User: The target is malonate decarboxylase acyl carrier protein.

Target sequence: MESFLFTHPATKSIDRPAHVGVVGSGDLEIILEPNDQATVEVSIRTHVTGHKATWEAVIKRFFEQHDIAANVKINDFGATPGMVAMRLAQAVEVSSYD

Starting antibody Fv, numbered sequentially along each chain: VH: QVQLQESGPGLVKPSETLSLTCTVSGFNIKHYDIHWVRQAPGKGLEWLGVILSQGTKIYNTPFTSRLTISVDTSKNQFSLKLSSVTAADTAVYYCARDSSNALLHWGQGTLVTVSS VL: EIVLTQSPDFQSVTPKEKVTITCRASQSIRYFLHWYQQKPDQSPKLLIKHASQLQSGIPSRFSGSGSGTDFTLTINSLEAEDAATYYCQQEYGLPFTFGQGTKLEIK

A model of the two together, with the target as the first chain:
């Protein structure tokens, strides 16, 4: 079990909290909550150790392409980087009224 | 148990819109993502996109302007529309369910030919 | 986008031989690589997940190895029903991509 915290600059707030994904093998749970910061803050708890650089790359790649200011909590149960990207995109969409 | 079945028109004229459905059974559609993959005759597999359980859609880059994926939960159906088709869009089209980071369950595929 | 290049494109093989198929990624995808088998007029069938995890119901003569950019599918003692096209697929980054395929035929 490992935990990481990443931060990325952001300018656009989200419209509402989002909760997506499942607690199950090969998937992840994501919670987005609004914040009052000009950042996205991503806290990660994962069952799979030794992947800090992969997490950093996935998170940086995603939030360079998606400008949102939010607190993001990720509970990972062995998702692939592609699955992480899909769940993050889902969470961002759910957090928008449109 | 888990079943996916594609259906479509067989033949589509160039410049028209290709429309397909994927009818599913044996699982709760609210909990699974559905991918679309195509295969031109004698060619390899090409990932088109995915519709996530809450309706979020992610398309492969070349298709972002032409592709629409949707779901009708009351009919257990997923739909794919591809506009402005050419002969390059001739392919077998598959729907597949994502199961723990892989495409474990596939439909039988349906051939769509684009020809004048 | 991550390009997967398979080798060879085609191989004619004799039963009971060992067969090796390679897949090379244009960038590191660590172990996030899957292998599929497709027989004529059939849907793809998942063989191996995460480079080396053999799926339930797949014969033990199939194995996978590799990480980073270089991956190998091995059929240890080929059987006639293994004549098919084999595809690698990455799940490291969107869009998901497949290799171009390797067709195995029986001599």
């Amino acid at each position: 079990m490992e935990s990481f915290l990443f931060t990325h600059p952001a300018t656009k707030s989200i419209d509402r909290p989002a909760h997506v994904g499942v607690v199950g093998s090969g998937d992840l749970e994501i919670i987005l909550e609004p914040n009052d910061q000009a950042t996205v803050e991503v806290s990660i708890r994962t069952h799979v150790t030794g992947h800090k650089a992969t997490w950093e790359a996935v998170i940086k790649r995603f939030f360079e392409q998606h400008d949102i200011a939010a607190n993001v909590k990720i509970n990972d149960f062995g998702a692939t980087p592609g699955m992480v990207a899909m769940r993050l995109a889902q969470a961002v969409e759910v957090s928008s009224y449109d | 148990q888990v079943q996916l079945q594609e259906s479509g028109p067989g033949l589509v004229k160039p410049s028209e819109t290709l429309s397909l459905t994927c009818t599913v059974s044996g699982f709760n559609i609210k909990h699974y993502d559905i991918h679309w993959v195509r295969q031109a005759p004698g060619k390899g597999l090409e990932w088109l996109g995915v519709i996530l359980s809450q309706g979020t859609k992610i398309y492969n880059t070349p298709f972002t302007s032409r592709l629409t994926i949707s779901v009708d939960t009351s009919k257990n159906q997923f739909s794919l529309k591809l506009s402005s088709v050419t002969a390059a869009d001739t392919a077998v089209y598959y729907c597949a369910r994502d199961s723990s980071n892989a495409l474990l369950h596939w439909g039988q595929g349906t051939l769509v030919t684009v020809s004048s | 986008e991550i390009v997967l290049t398979q080798s060879p494109d085609f191989q004619s093989v004799t039963p009971k031989e060992k067969v090796t198929i390679t897949c090379r990624a244009s960038q590191s995808i660590r172990y996030f690589l899957h292998w599929y088998q497709q027989k004529p007029d059939q849907s793809p069938k998942l063989l191996i997940k995460h480079a080396s995890q053999l799926q339930s119901g797949i014969p033990s003569r199939f194995s996978g190895s590799g990480s980073g950019t270089d991956f190998t599918l091995t059929i240890n003692s080929l059987e006639a029903e293994d004549a098919a096209t084999y595809y690698c697929q990455q799940e490291y980054g969107l869009p998901f991509t497949f290799g171009q395929g390797t067709k195995l035929e029986i001599k």

All structures and binding effects discussed here are computed predictions, not experimental measurements.

The first round is VH T56R. The threonine lies against target Q90 and E93 and hydrogen-bonds to the latter. What happens?

Advisor: Predicted binding is greatly reduced, so the start remains the working design. No reliable bound arrangement emerges. Arginine could complement the glutamate's charge, but is probably too long for this spot.

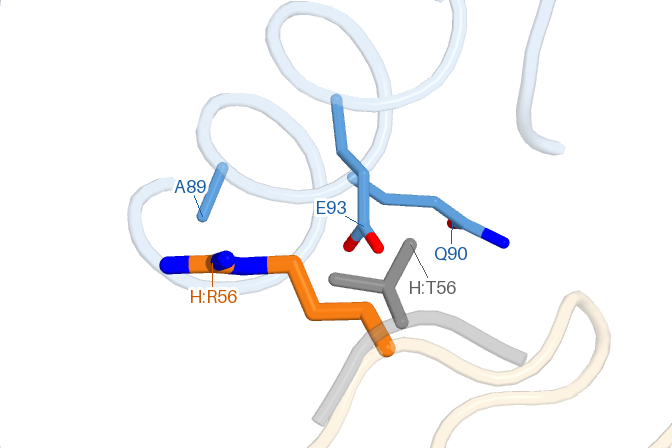
VH T56R beside target A89, Q90 and E93, with the old side chain gray, the new one orange and target residues blue. Throughout, dashed lines are the polar contacts of just the one model drawn; the text counts only contacts that most of the models share.

User: What about VH K57R, where the lysine only grazes target E93?

Advisor: The change is predicted to be neutral and is not kept. Arginine finds no lasting contact, suggesting a peripheral position, although VH S53 loses a hydrogen bond to target Q90.

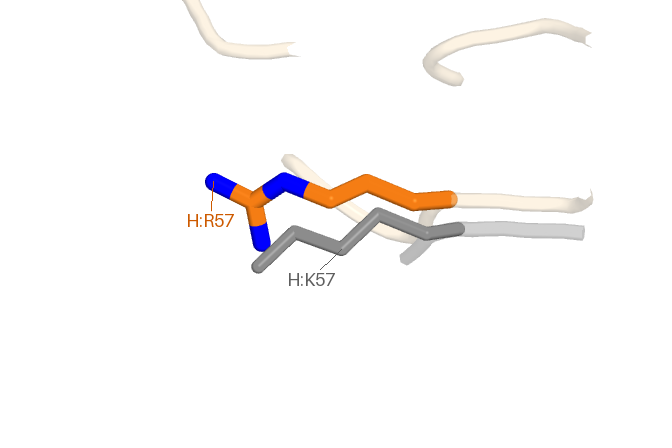
VH K57R, with no target residue near enough to draw.

User: Next come VH N101D and VL G93L. The asparagine hydrogen-bonds to the target backbone at G26 and T80, while the glycine brushes target R61 and G82.

Advisor: Computed binding goes down sharply, and the complex becomes uncertain. Aspartate cannot donate hydrogen bonds as asparagine does, and leucine may crowd its loop, so either could be responsible.

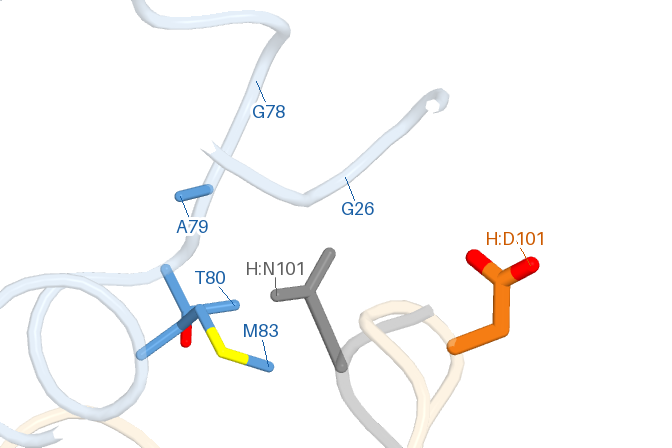
VH N101D with target G26, G78, A79, T80 and M83.

User: And VL E91A? The glutamate hydrogen-bonds to target T80 through both side chain and backbone, and shares a backbone hydrogen bond with target G82.

Advisor: This is computed to be strongly unfavorable. The antibody cannot be placed with confidence. The lost side chain plausibly holds CDR-L3 where its backbone can meet the target.

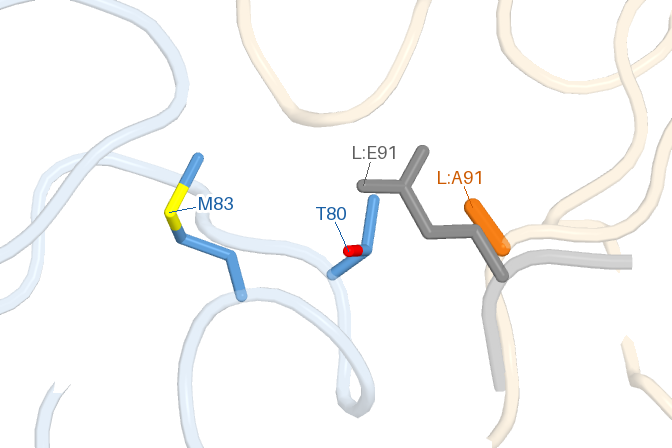
VL E91A with target T80 and M83.

User: VH L52 rests on target M86 and Q90. How does VH L52I fare?

Advisor: Predicted binding is reduced. There is no dependable structure to inspect, but branching closer to the backbone may fit this helix surface less well.

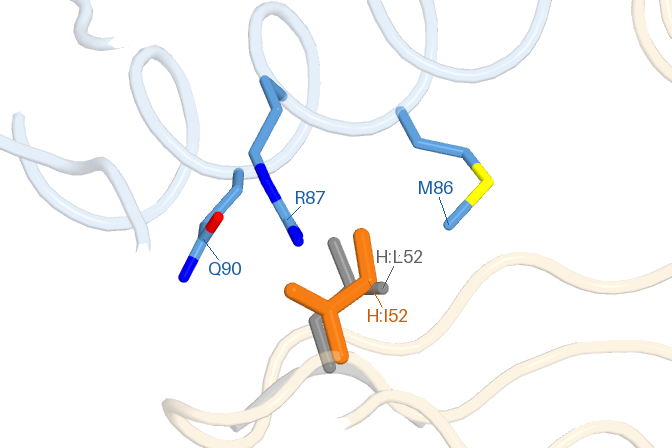
VH L52I with target M86, R87 and Q90.

User: What does VH T56H do, replacing the threonine that contacts target Q90 and E93?

Advisor: It is predicted to be deleterious. Its contacts are unresolved, though a ring may be too bulky to reproduce the small hydroxyl's bond to target E93.

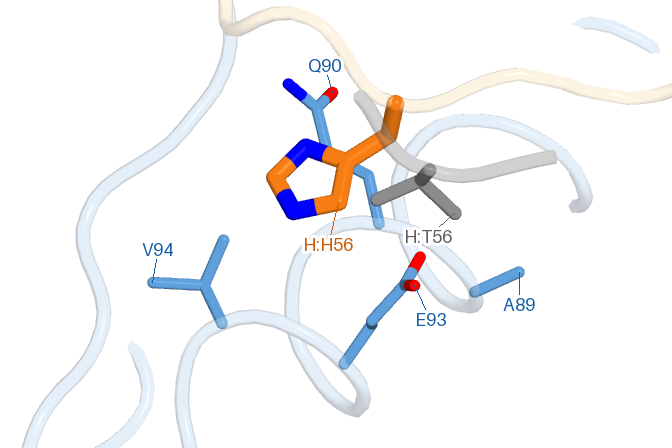
VH T56H with target A89, Q90, E93 and V94.

User: VL R30 in CDR-L1 lies against target H51 and T54, hydrogen-bonding to both. What about VL R30S?

Advisor: Predicted binding is improved, and this becomes the working design. Serine only skims those residues. Elsewhere, VH N101 gains contact with target A79, while VH S53 loses a hydrogen bond to target Q90 and VL L94 loses contact with target A85. These contacts do not readily explain the gain; a long, positive side chain may simply be costly here.

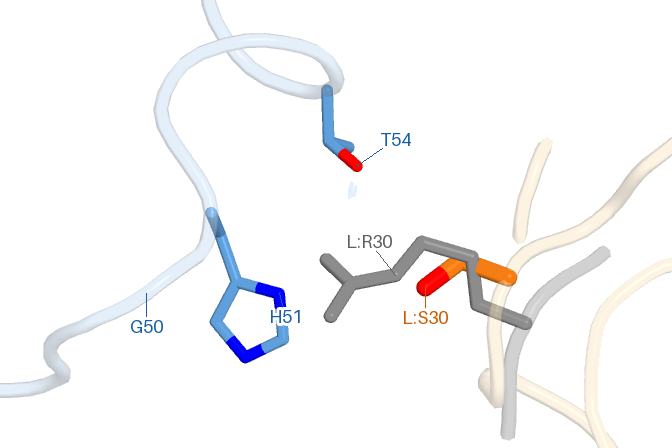
VL R30S with target G50, H51 and T54.

User: This round pairs VH H31Y with VH T56I. The histidine has no stable contact, and the threonine hydrogen-bonds to target E93.

Advisor: Computed binding falls steeply, leaving no trustworthy model of the complex. Losing the threonine hydroxyl would fit the earlier results at VH 56, but the tyrosine may also contribute.

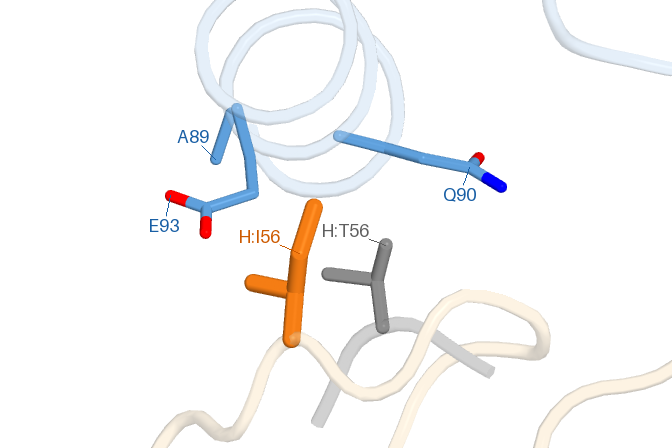
VH T56I with target A89, Q90 and E93.

User: What of VL F32M, where the ring sits against target T80 and P81?

Advisor: It is predicted to be highly deleterious. The binding geometry is uncertain, but flexible methionine probably cannot replace a flat aromatic face against proline.

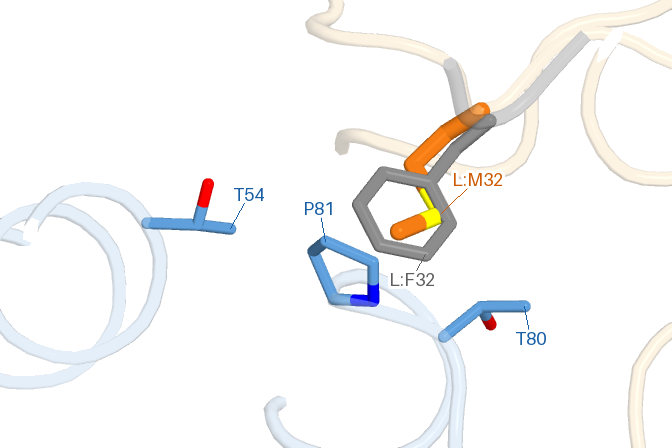
VL F32M with target T54, T80 and P81.

User: VH Q54 makes only glancing contact with target V20 and Q90. What follows from VH Q54N?

Advisor: Computed binding goes down. Asparagine nestles against target Q90 and hydrogen-bonds to it, but the backbone of VH S53 loses its own bond to that residue. The new interaction may displace a more useful one.

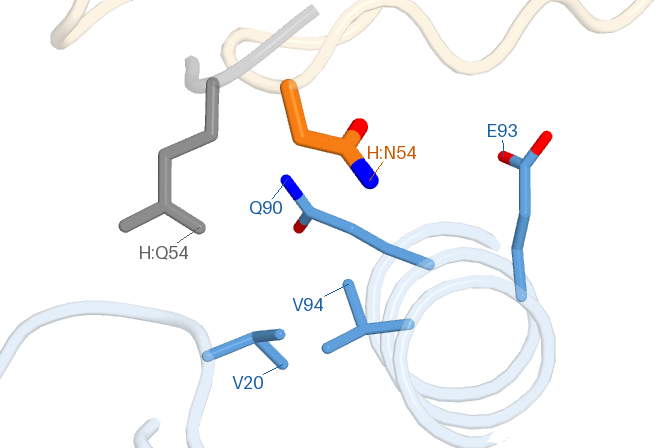
VH Q54N with target V20, Q90, E93 and V94.

User: Now take VH S53T with VH D98Y. The serine's backbone hydrogen-bonds to target Q90, and the aspartate hardly reaches target M83.

Advisor: Predicted binding is greatly improved, and both changes enter the working design. Threonine keeps the backbone bond and adds a side-chain bond to target Q90. Tyrosine settles against target M83, plausibly a better partner for methionine than a charged group. VH N101 loses packing against target G26 and A79. The gain cannot be assigned to either change alone.

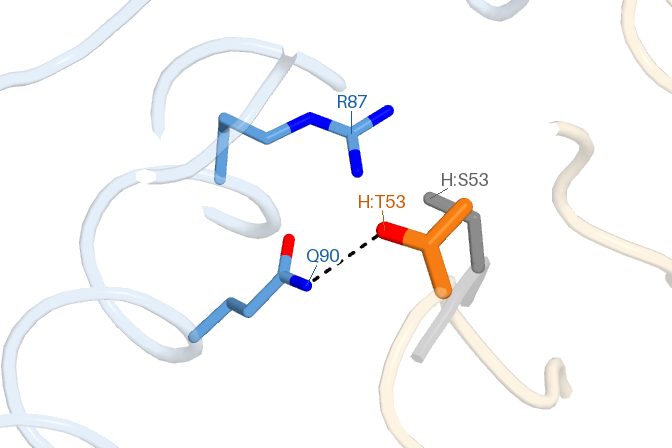
VH S53T with target R87 and Q90.

User: How about VL S30D with VL L94V? The serine grazes target T54, and the leucine covers target G82, A85 and M86.

Advisor: The pair is computed to be favorable and is carried forward. Aspartate hydrogen-bonds to target H51 and T54, while valine retains target G82 and M86. VL F96 gains contact with target M83, and VH H35 leaves target M86. The new bonds, the repacking or both could account for the improvement.

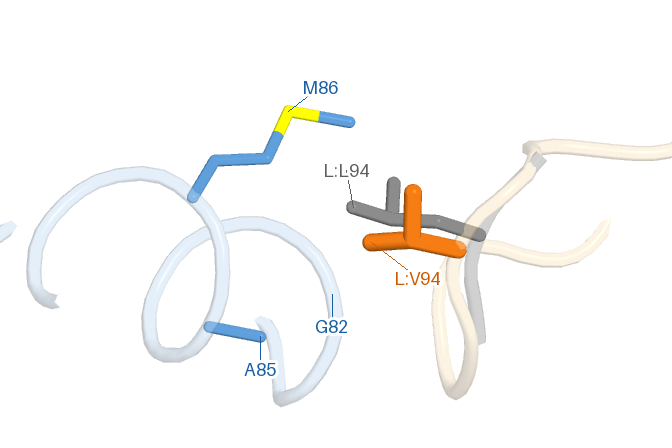
VL L94V with target G82, A85 and M86.

User: Next are VL D30K and VL G93P. The aspartate bonds to target H51 and T54, and the glycine lightly touches target G82.

Advisor: Predicted binding is reduced. Lysine merely brushes target T54, and proline has no persistent contact. The lost hydrogen bonds are a likely cause, though proline may also strain CDR-L3.

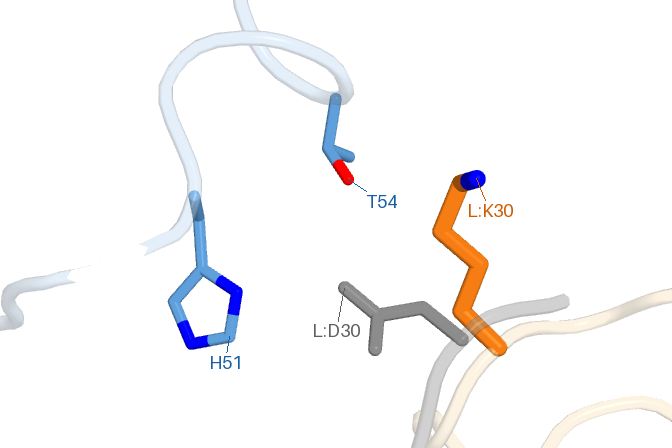
VL D30K with target H51 and T54.

User: What if VL D30Q replaces that same aspartate, alongside VH H35Y, where the histidine now has no regular target contact?

Advisor: Together they are computed to be unfavorable. Glutamine bonds to target T54 but not H51. Tyrosine reaches target M86, while VL F96 loses target M83 and VH H31 loses target V23. Either the missing bond or crowding by tyrosine could be to blame.

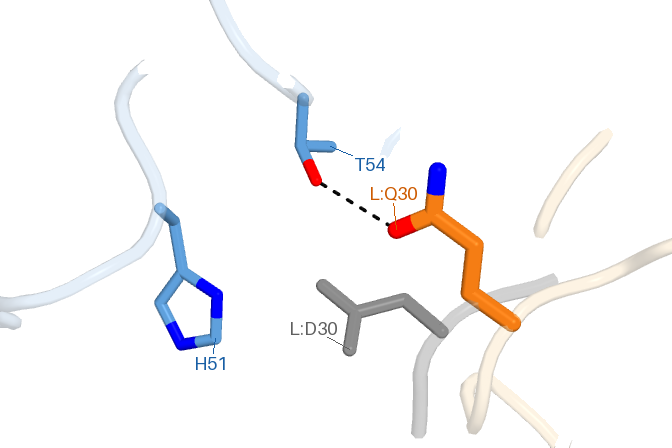
VL D30Q with target H51 and T54.

User: Consider VH H31N with VL Y92F. The histidine leans on target V23; the tyrosine lies against target P81 and shares a backbone hydrogen bond with target G82.

Advisor: Predicted binding is essentially unchanged, so the working design stays. Those contacts all persist, suggesting that the tyrosine hydroxyl is dispensable.

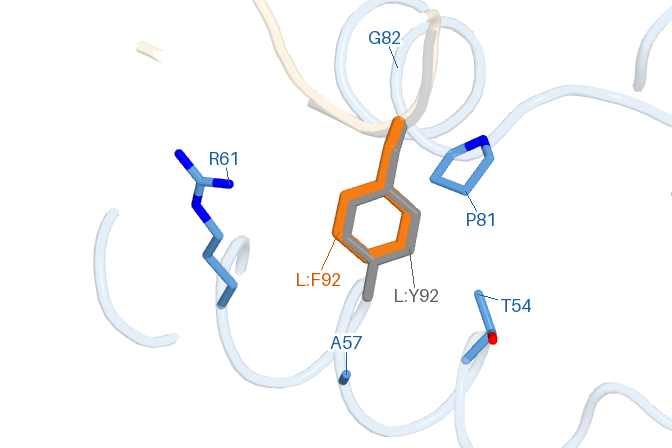
VL Y92F with target T54, A57, R61, P81 and G82.

User: And VH H31K alone, at that contact with target V23?

Advisor: Computed binding holds about level, and the change is not adopted. Lysine makes no consistent contact, so touching target V23 probably matters little.

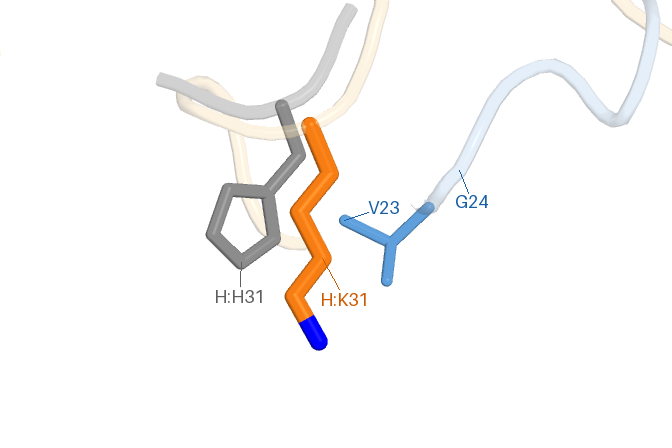
VH H31K with target V23 and G24.

User: VH Y32 touches target G24, and VH L52 rests on target M86 and Q90. What do VH Y32S and VH L52E do together?

Advisor: They are predicted to be deleterious. Serine falls out of contact, and VH H31 loses target V23. Glutamate keeps leucine's partners and adds a salt bridge to target R87. That bridge apparently cannot offset losing the aromatic ring, placing a charge beside methionine, or both.

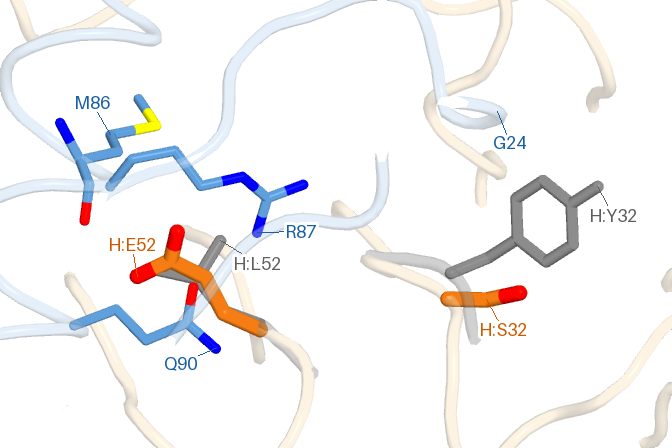
VH L52E and VH Y32S with target G24, M86, R87 and Q90.

User: What about VH L52N, replacing the same leucine on target M86 and Q90?

Advisor: Computed binding drops a long way. Asparagine keeps target Q90 but loses M86. The VH T53 backbone bond to target Q90 and the VH T56 bond to target E93 also disappear, suggesting that leucine's hydrophobic fit seats the surrounding CDR-H2 loop.

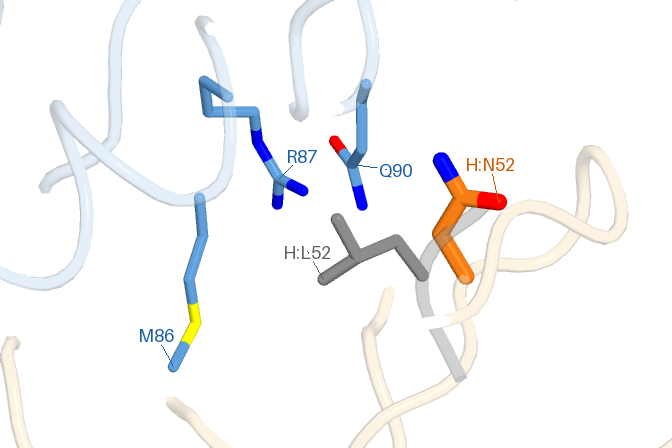
VH L52N with target M86, R87 and Q90.

User: Which design is best overall, and what does this target want from a binder?

Advisor: The best carries VH S53T, VH D98Y, VL R30D and VL L94V relative to the start. Its predicted binding is greatly improved, and its interface is modelled with confidence.

Its sequence is: VH: QVQLQESGPGLVKPSETLSLTCTVSGFNIKHYDIHWVRQAPGKGLEWLGVILTQGTKIYNTPFTSRLTISVDTSKNQFSLKLSSVTAADTAVYYCARYSSNALLHWGQGTLVTVSS VL: EIVLTQSPDFQSVTPKEKVTITCRASQSIDYFLHWYQQKPDQSPKLLIKHASQLQSGIPSRFSGSGSGTDFTLTINSLEAEDAATYYCQQEYGVPFTFGQGTKLEIK

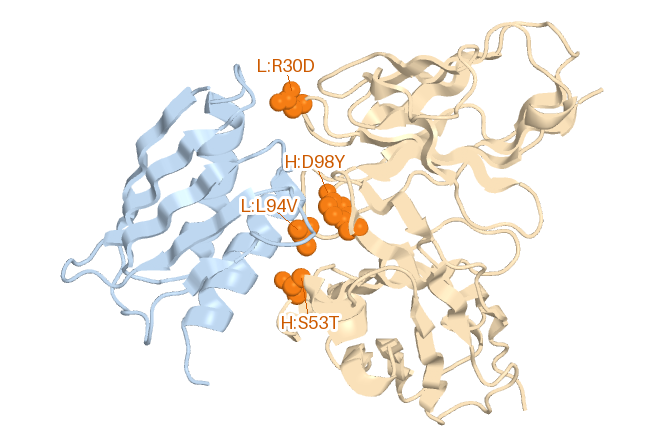
The whole final complex, with the target pale blue, the binder pale orange and side chains that differ from the start as orange spheres.

The predictions favor a hydrophobic center edged with hydrogen bonds. Aromatic rings at VL 32 and VL 92 cover target P81, with tyrosine or phenylalanine apparently serving at the latter. VL E91 bonds to target T80, and the CDR-L3 backbone meets target G82. VH Y98 and VL F96 contact target M83, while VH W47, L52 and I58 join VL V94 and F96 around target M86.

Around that center, the favored design pairs VH D33 with target R87 and uses threonines at VH 53 and VH 56 to bond to target Q90 and E93. Near target H51 and T54, VL 30 appears to suit a short polar side chain. The final changes arrive in pairs, so their individual contributions remain uncertain.

VH 31 and VH 57 tolerate some variation. The predictions argue against replacing VH L52, even with isoleucine, enlarging VH T56, shortening VH Q54, removing the VL F32 ring, trimming VL E91 or placing a long, positive side chain at VL 30.